# Mutating an antibody Fv against a HicA family toxin

The target is a type II toxin-antitoxin system HicA family toxin from Actinomycetes.

Target sequence: MPVLVMAPLTSATMGEQWPSLRGRRMRAILERLCGDPVRREGSHCTFRSPKTGELFTFAYHDNREIRGHMVRRILVVDVGLKTEEARREAR

Starting Fv, numbered sequentially along each chain: VH: QVQLQESGPGLVAPSQSLSITCTVSGFSLTKYVVNWVRQPPGKGLEWLGMIFEDDDKSYNSALKSRLSISKDNSKSQVFLKMNSLHTDDTARYYCARNKGTGMAYWGQGTTVTVSS VL: DIVLTQSPASLSASVGETVTITCRASGNVYSFFAWYQQKQGKSPQLLVYYADSLEDGVPSRFSGSGSGTQYSLKINSLQPDDFGSYYCQHYNPNSVTFGGGTKLEIK

This is the structural model for those sequences.
Amino acid sequence: MPVLVMAPLTSATMGEQWPSLRGRRMRAILERLCGDPVRREGSHCTFRSPKTGELFTFAYHDNREIRGHMVRRILVVDVGLKTEEARREAR
Amino acid sequence: QVQLQESGPGLVAPSQSLSITCTVSGFSLTKYVVNWVRQPPGKGLEWLGMIFEDDDKSYNSALKSRLSISKDNSKSQVFLKMNSLHTDDTARYYCARNKGTGMAYWGQGTTVTVSS
Amino acid sequence: DIVLTQSPASLSASVGETVTITCRASGNVYSFFAWYQQKQGKSPQLLVYYADSLEDGVPSRFSGSGSGTQYSLKINSLQPDDFGSYYCQHYNPNSVTFGGGTKLEIK
Repeated sequence: MPVLVMAPLTSATMGEQWPSLRGRRMRAILERLCGDPVRREGSHCTFRSPKTGELFTFAYHDNREIRGHMVRRILVVDVGLKTEEARREAR
Repeated sequence: QVQLQESGPGLVAPSQSLSITCTVSGFSLTKYVVNWVRQPPGKGLEWLGMIFEDDDKSYNSALKSRLSISKDNSKSQVFLKMNSLHTDDTARYYCARNKGTGMAYWGQGTTVTVSS
Repeated sequence: DIVLTQSPASLSASVGETVTITCRASGNVYSFFAWYQQKQGKSPQLLVYYADSLEDGVPSRFSGSGSGTQYSLKINSLQPDDFGSYYCQHYNPNSVTFGGGTKLEIK
């Protein structure tokens, strides 16, 4: 298994924690940043990263909360926003 | 060594169709995005569209009704077709391969003149 | 669709000067942004990608910066080889947009 680097969940790492987002809001952000989903299968939407051109899948539930560390991972790693851009998007 | 080369008709009459072939080498069309870009004489660059590794496509919205992009992965060729030509479609036509968010590799371009 | 407004449209400068070309987007384009140089009669060449990353072989006197809707290309200590046209570009998987270009000429 690959070595997993776990980021701290406390505010000590940054001045503010990454906010949680509802699935509906994350979906809207992804559609704005990545365009229409390449594919939609049930609650899963597949998007193309504007940074890398690679596909990634987002599991979508309207009212389910996406935790802040996952918000960061989706926006910074999958989409390819710089950290400050991603932080502003998630506010 | 990544190379792209465009081949087109040179002169085409208005209302006819344009077909241009981009022949690539040094990479696989199953792994990289290729763009079409044109440049009218003395003017700027205009993106026409792109074709993704999985054959998905995106087009310039203003030109979408007249454009078709396709490819043949086994022949390493990408095709641009544009219908209903106008004299304003006179331009140098390029194909270019992405490197992330930028087009790092360009063909030398082929000039197409739309004239009676 | 995003519109890129590039300025100035033309610029005269002397060898050794520092110049800045700007590009304003009609909406937030994030760092999905690139700059190209095109010398007379040649194909465009990528200079900067991801807003501020230099392409291999591009001299360090070129630099990109910006965020949101405002992006800039700075050329320090102009050399004779730097004269030509410059284009900004925004990318997303649905569309690509070029700015109108800046012609950089010898004063």

All structures and binding outcomes here are computed predictions, not measurements.

## Trial 1: light-chain tyrosine 50 to glutamate

Q: In CDR-L2, Tyr50 rests against target Lys51 and Lys82 and hydrogen-bonds to the Gly80 backbone. Is glutamate worth it here?

A: Probably not; binding is predicted to fall. Glu50 only grazes the lysines and loses the hydrogen bond. A complementary charge apparently cannot replace the ring's reach and surface.

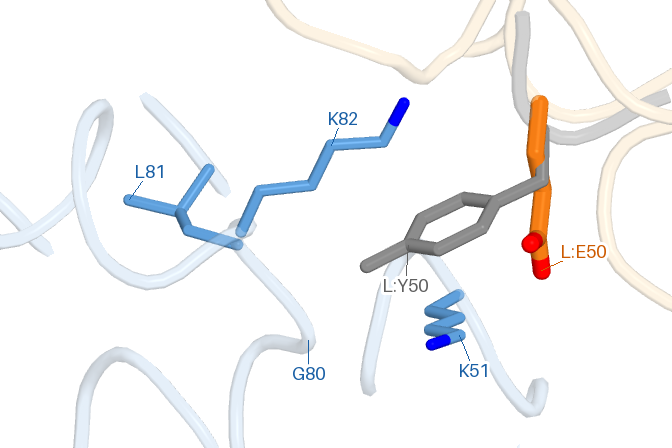
Light-chain tyrosine 50 to glutamate near target Lys51, Gly80 and Lys82, with the old side chain gray, the new orange and the target blue. In every panel, a dashed line is a polar contact in that particular model; some don't hold up in repeat predictions, and the text doesn't count them.

## Trial 2: light-chain phenylalanine 32 to glutamine, tyrosine 91 to isoleucine and asparagine 94 to serine

Q: Phe32 in CDR-L1 contacts target Pro50, Lys51, Gly80 and Leu81. In CDR-L3, Tyr91 meets Pro50, while Asn94 brushes Gly35 and Asp36. Could you check whether these mutations make a stronger partner than the running best?

A: No, a far weaker one is predicted, with no reliable placement on the target. Losing aromatic cover over Pro50 may matter, but no mutation is isolated.

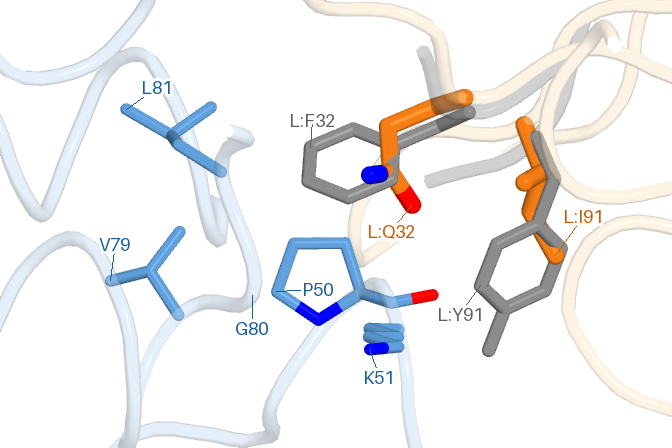
Light-chain phenylalanine 32 to glutamine and tyrosine 91 to isoleucine, overlaid on the earlier pose near target Pro50 and Leu81.

## Trial 3: light-chain serine 31 to asparagine

Q: Ser31 in CDR-L1 touches target Lys82 and hydrogen-bonds to Glu85 through both side chain and backbone. Might the asparagine variant bind more poorly?

A: Yes, much poorer binding is expected, and the docking becomes uncertain. Asparagine is also polar, but its longer side chain probably upsets the close fit to Glu85.

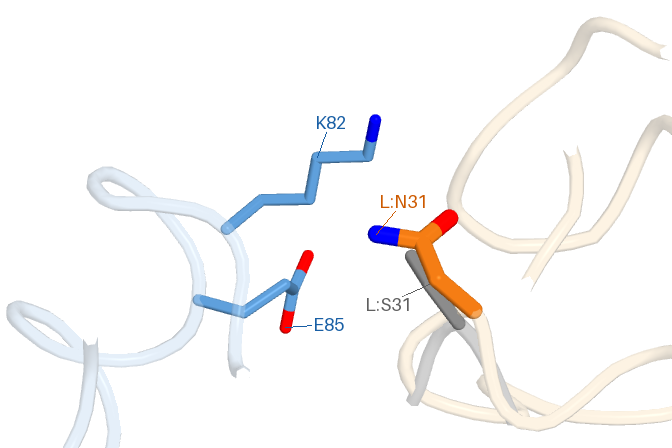
Light-chain serine 31 to asparagine beside target Lys82 and Glu85.

## Trial 4: light-chain tyrosine 30 to leucine

Q: Tyr30 in CDR-L1 lies against target Leu33, Leu81, Glu85 and Glu89, hydrogen-bonding to Glu89. Would leucine make a stronger or weaker binder?

A: Far weaker, by prediction, with no dependable arrangement of the complex. Leucine keeps hydrophobic character, but this partly polar site likely needs tyrosine's broad ring and hydroxyl.

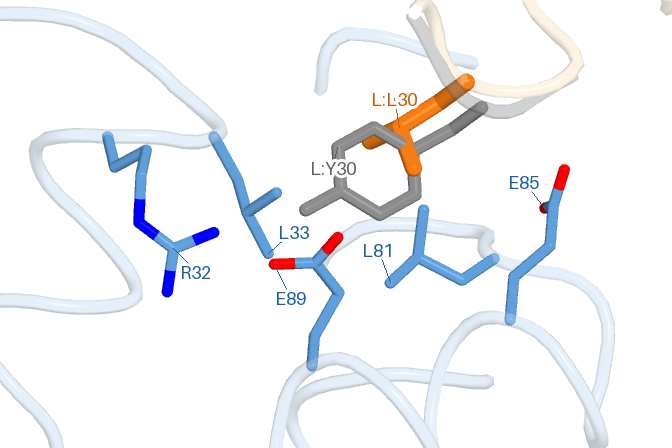
Light-chain tyrosine 30 to leucine among target Leu33, Leu81, Glu85 and Glu89.

## Trial 5: heavy-chain threonine 101 to glycine

Q: Thr101 in CDR-H3 leans on target Lys51. Could you say whether the binder attaches better with glycine there?

A: Yes, it is predicted to attach better, and this becomes the running best. Gly101 hardly reaches Lys51, and light-chain Tyr91 loosens from target Pro50. The contacts do not explain the gain, though glycine may let the loop relax.

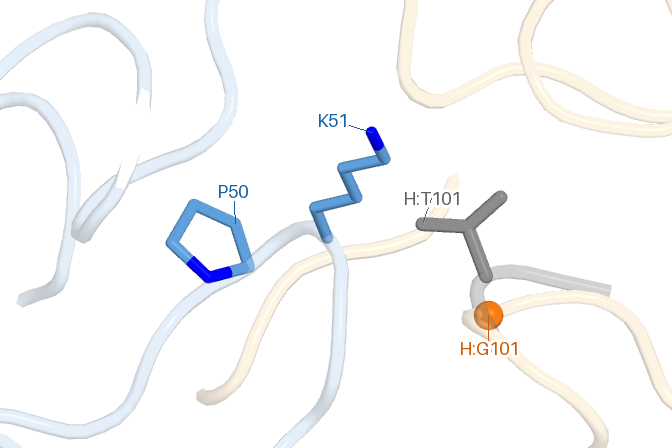
Heavy-chain threonine 101 to glycine near target Pro50 and Lys51.

## Trial 6: heavy-chain glycine 100 to aspartate, light-chain tyrosine 30 to histidine and tyrosine 91 to leucine

Q: Gly100 in CDR-H3 skims target Lys51, Tyr91 skims Pro50, and Tyr30 holds its site around Leu33 and Glu89. Are these mutations worth it?

A: Probably not; predicted binding falls steeply, leaving no trustworthy pose. Given trial 4, losing Tyr30 is the leading suspect, although the others may contribute.

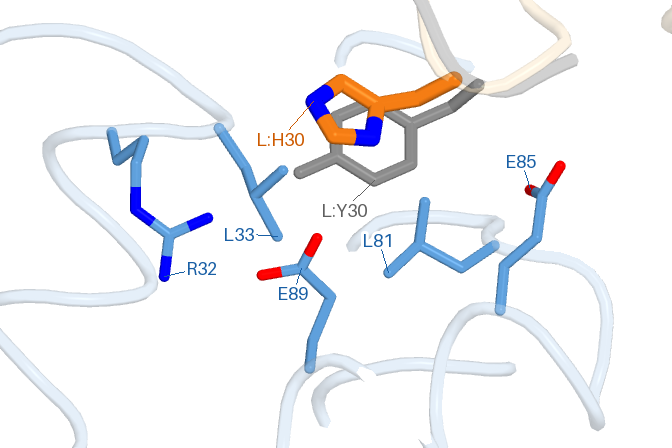
Light-chain tyrosine 30 to histidine near target Leu33, Glu85 and Glu89.

## Trial 7: light-chain proline 93 to tyrosine

Q: Pro93 in CDR-L3 nestles against target Cys34, Arg48 and Pro50. Does tyrosine give the target a stronger partner?

A: No, a weaker one is predicted. Tyr93 lies along target Leu33, Cys34 and Gly35, leaving Arg48 and Pro50. In this setting, the new contacts seem not to repay those lost.

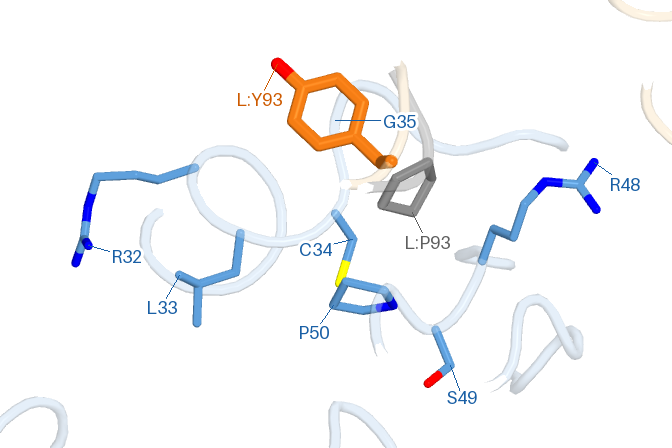
Light-chain proline 93 to tyrosine near target Leu33, Cys34, Gly35 and Arg48.

## Trial 8: light-chain tyrosine 30 to valine, phenylalanine 32 to leucine and aspartate 52 to methionine

Q: Tyr30 and Phe32 both meet target Leu81, and Asp52 in CDR-L2 forms a salt bridge with Lys82. Might this variant bind more poorly?

A: Yes, far poorer binding is expected, and no convincing complex emerges. Two rings and a charge pair vanish together, so their shares of the loss are unknown.

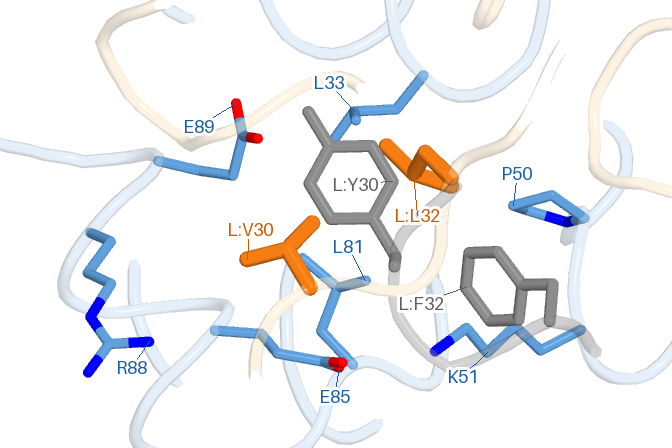
Light-chain tyrosine 30 to valine and phenylalanine 32 to leucine near target Pro50, Leu81 and Glu89.

## Trial 9: light-chain proline 93 to arginine

Q: Pro93 still contacts target Cys34, Arg48 and Pro50. With arginine there, would you call the binder stronger or weaker?

A: Weaker, as modelled. Arg93 presses against target Arg48 and gives up Cys34 and Pro50. The neighbouring positive charges probably repel.

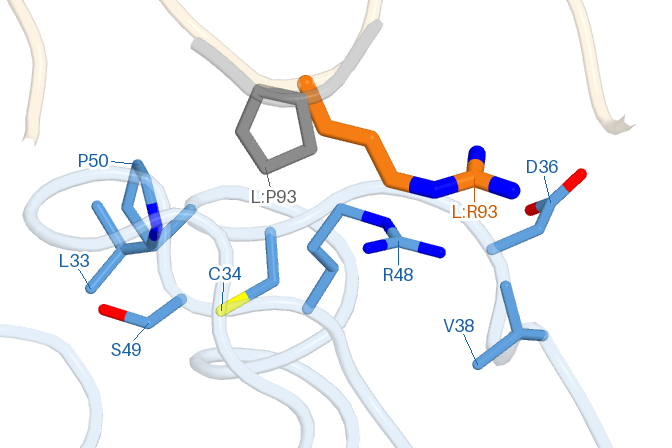
Light-chain proline 93 to arginine beside target Cys34, Arg48 and Pro50.

## Trial 10: light-chain asparagine 94 to arginine

Q: Asn94 only brushes target Cys34, Gly35 and Asp36. Does the binder attach better after mutation to arginine?

A: Yes, better attachment is predicted, and Arg94 joins Gly101 in the running best. It makes no lasting target contact, so contacts offer no explanation. Longer-range attraction to target Asp36 is one possibility.

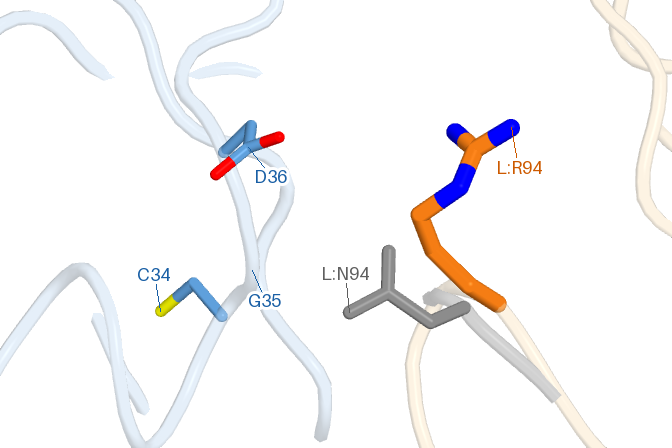
Light-chain asparagine 94 to arginine near target Cys34, Gly35 and Asp36.

## Trial 11: heavy-chain glutamate 53 to arginine, light-chain serine 53 to glutamate and asparagine 92 to serine

Q: Glu53 in CDR-H2 forms a salt bridge with target Arg48. Ser53 in CDR-L2 has no stable contact, and Asn92 in CDR-L3 grazes Pro50. Is this combination worth it?

A: Probably not; binding is predicted to drop. Heavy-chain Arg53 pairs with target Glu54, while heavy-chain Asp54 and Asp56 pick up Arg48. Neither new light-chain residue holds the target. New salt bridges evidently do not guarantee a gain, and the cause remains unclear.

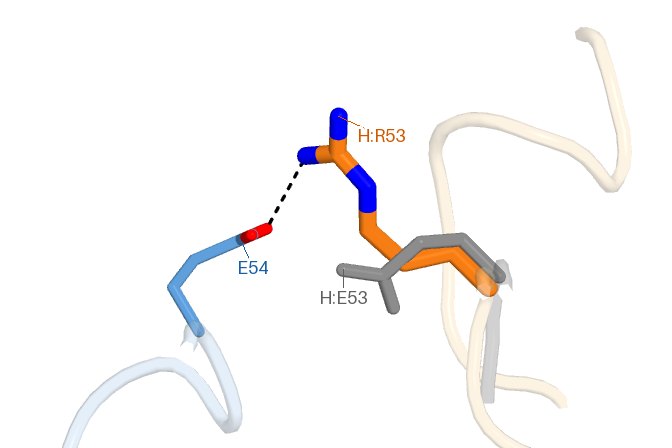
Heavy-chain glutamate 53 to arginine near target Glu54, with the old binder overlaid on the new pose.

## Trial 12: heavy-chain glycine 100 to isoleucine, light-chain phenylalanine 32 to leucine and aspartate 52 to threonine

Q: Gly100 skims target Lys51 and Thr52, Phe32 spans Pro50 and Leu81, and Asp52 pairs with Lys82. Do these mutations yield a stronger partner?

A: No, a much weaker one is predicted, its position unresolved. As in trial 8, Phe32 and Asp52 go together, suggesting that at least one matters. Bulky Ile100 could also interfere.

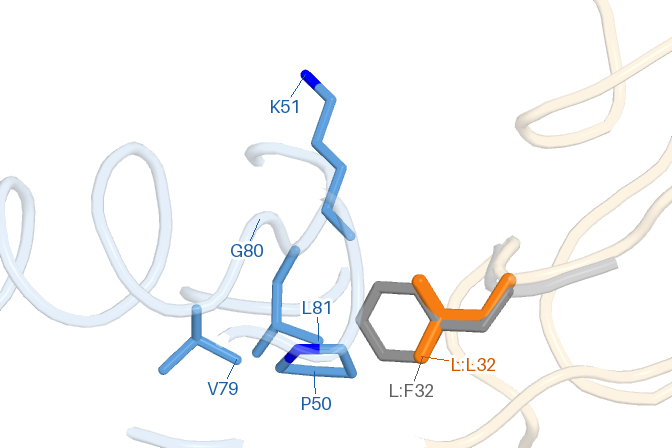
Light-chain phenylalanine 32 to leucine, overlaid on the earlier pose near target Pro50, Lys51 and Leu81.

## Trial 13: heavy-chain glycine 100 to serine, light-chain tyrosine 30 to histidine and serine 31 to lysine

Q: Gly100 lightly touches target Lys51 and Thr52. Tyr30 now hydrogen-bonds to Arg32 as well as Glu89, and Ser31 to Glu85. Might this variant bind more poorly?

A: Yes, a large loss is expected, without a credible binding mode. Lysine could complement Glu85, but may crowd the site and repel target Lys82. Losing Tyr30 is an equally plausible cause.

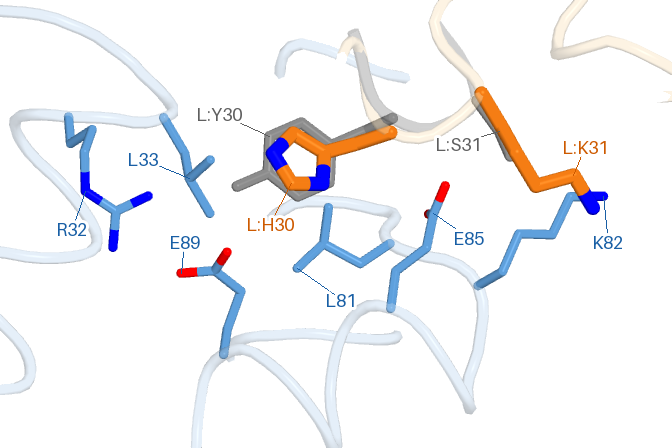
Light-chain tyrosine 30 to histidine and serine 31 to lysine, overlaid on the earlier pose near target Lys82, Glu85 and Glu89.

## Trial 14: light-chain serine 31 to threonine, phenylalanine 32 to tyrosine and tyrosine 50 to asparagine

Q: Ser31 grips target Glu85, Phe32 covers Pro50 and Leu81, and Tyr50 bonds to the Gly80 backbone. Would these mutations make a stronger or weaker binder?

A: Much weaker, by prediction, and the complex cannot be placed reliably. Even an added methyl or hydroxyl might crowd this patch, but the loss of Tyr50 prevents blaming either conservative mutation.

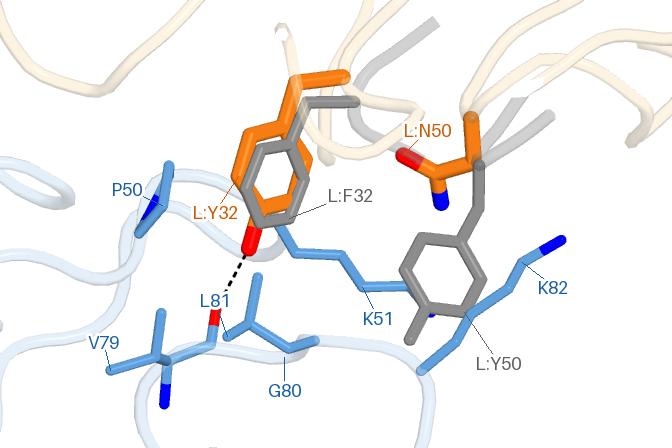
Light-chain phenylalanine 32 to tyrosine and tyrosine 50 to asparagine near target Lys51, Gly80 and Lys82.

## Trial 15: light-chain proline 93 to tyrosine

Q: Pro93, now beside Arg94, contacts target Cys34, Arg48 and Pro50. Does the binder attach better with tyrosine in this setting?

A: No, it is predicted to attach less well. Tyr93 keeps Cys34 and Arg48 but misses Pro50. Both lone tyrosine trials and the arginine trial lose that contact, hinting that it matters.

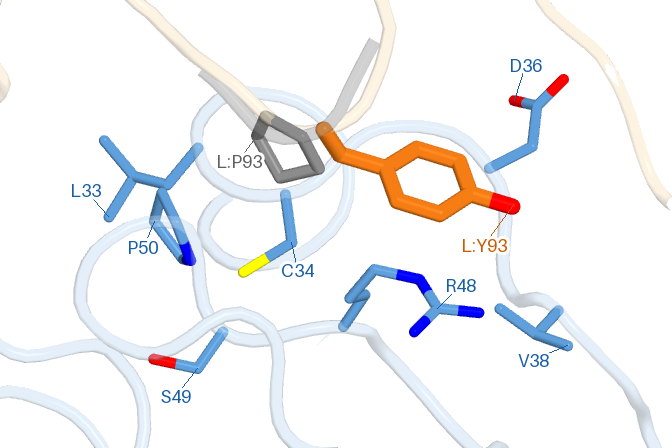
Light-chain proline 93 to tyrosine beside target Cys34, Arg48 and Pro50.

## Trial 16: heavy-chain serine 58 to alanine and glycine 100 to glutamate, light-chain proline 93 to tyrosine

Q: Ser58 in CDR-H2 has no regular target contact, Gly100 skims Lys51 and Thr52, and Pro93 meets Cys34, Arg48 and Pro50. Are these mutations worth it?

A: Probably, yes. A gain in binding is predicted, and all three enter the running best. Tyr93 now lies along target Pro50, Lys51, Thr52 and Gly53, hydrogen-bonding to the Thr52 backbone. Light-chain Arg94 bonds to the backbone of target Leu33 and Cys34, and heavy-chain Asp54 regains its salt bridge with Arg48.

Ala58 stays clear of the target and Glu100 only grazes Lys51. Since tyrosine alone lowers predicted binding, one or both may help CDR-L3 settle differently, but no single mutation can take the credit.

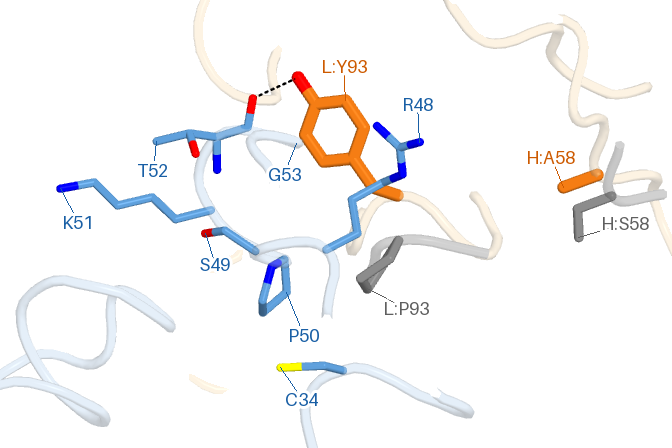
Light-chain proline 93 to tyrosine and heavy-chain serine 58 to alanine, with target Arg48, Pro50, Thr52 and Gly53.

## What this target wants from a binder

The overall best is the trial 16 design, carrying heavy-chain Ala58, Glu100 and Gly101 and light-chain Tyr93 and Arg94. It is predicted to bind far better than the start, with a confidently modelled interface.

Final sequence: VH: QVQLQESGPGLVAPSQSLSITCTVSGFSLTKYVVNWVRQPPGKGLEWLGMIFEDDDKAYNSALKSRLSISKDNSKSQVFLKMNSLHTDDTARYYCARNKEGGMAYWGQGTTVTVSS VL: DIVLTQSPASLSASVGETVTITCRASGNVYSFFAWYQQKQGKSPQLLVYYADSLEDGVPSRFSGSGSGTQYSLKINSLQPDDFGSYYCQHYNYRSVTFGGGTKLEIK

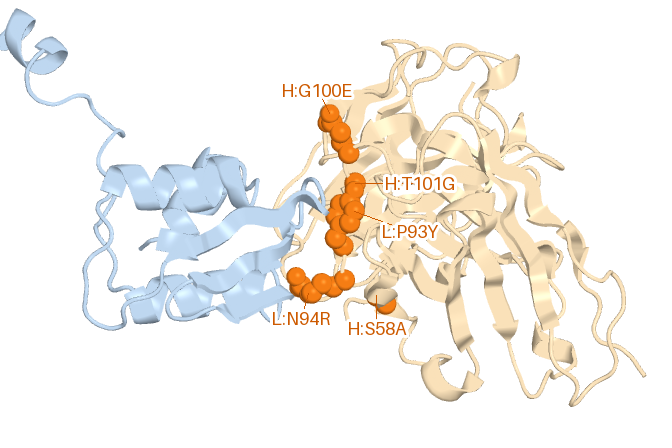
The final complex, with the target pale blue, the binder pale orange and the mutated side chains as orange spheres.

The predictions favor an interface carried mainly by the light chain. Tyr30 supplies a ring and hydroxyl to the target's helices, small Ser31 fits Glu85, and Tyr50 reaches the Gly80 backbone. Replacing any of these alone lowers predicted binding. Aromatic Phe32 over target Pro50 and Leu81, and acidic Asp52 against Lys82, also look worth keeping, though neither is tested alone.

On the heavy chain, the favored design meets target Arg48 with aromatic Phe52 and acidic Glu53 and Asp54. Gains come at lightly engaged positions, with glycine at heavy-chain 101 and arginine at light-chain 94. Light-chain 93 seems to need contact with target Pro50, which proline provides and tyrosine achieves only alongside the heavy-chain mutations.

The predictions argue against shrinking the contacting light-chain aromatics, enlarging Ser31 or placing a positive charge at light-chain 93, beside target Arg48.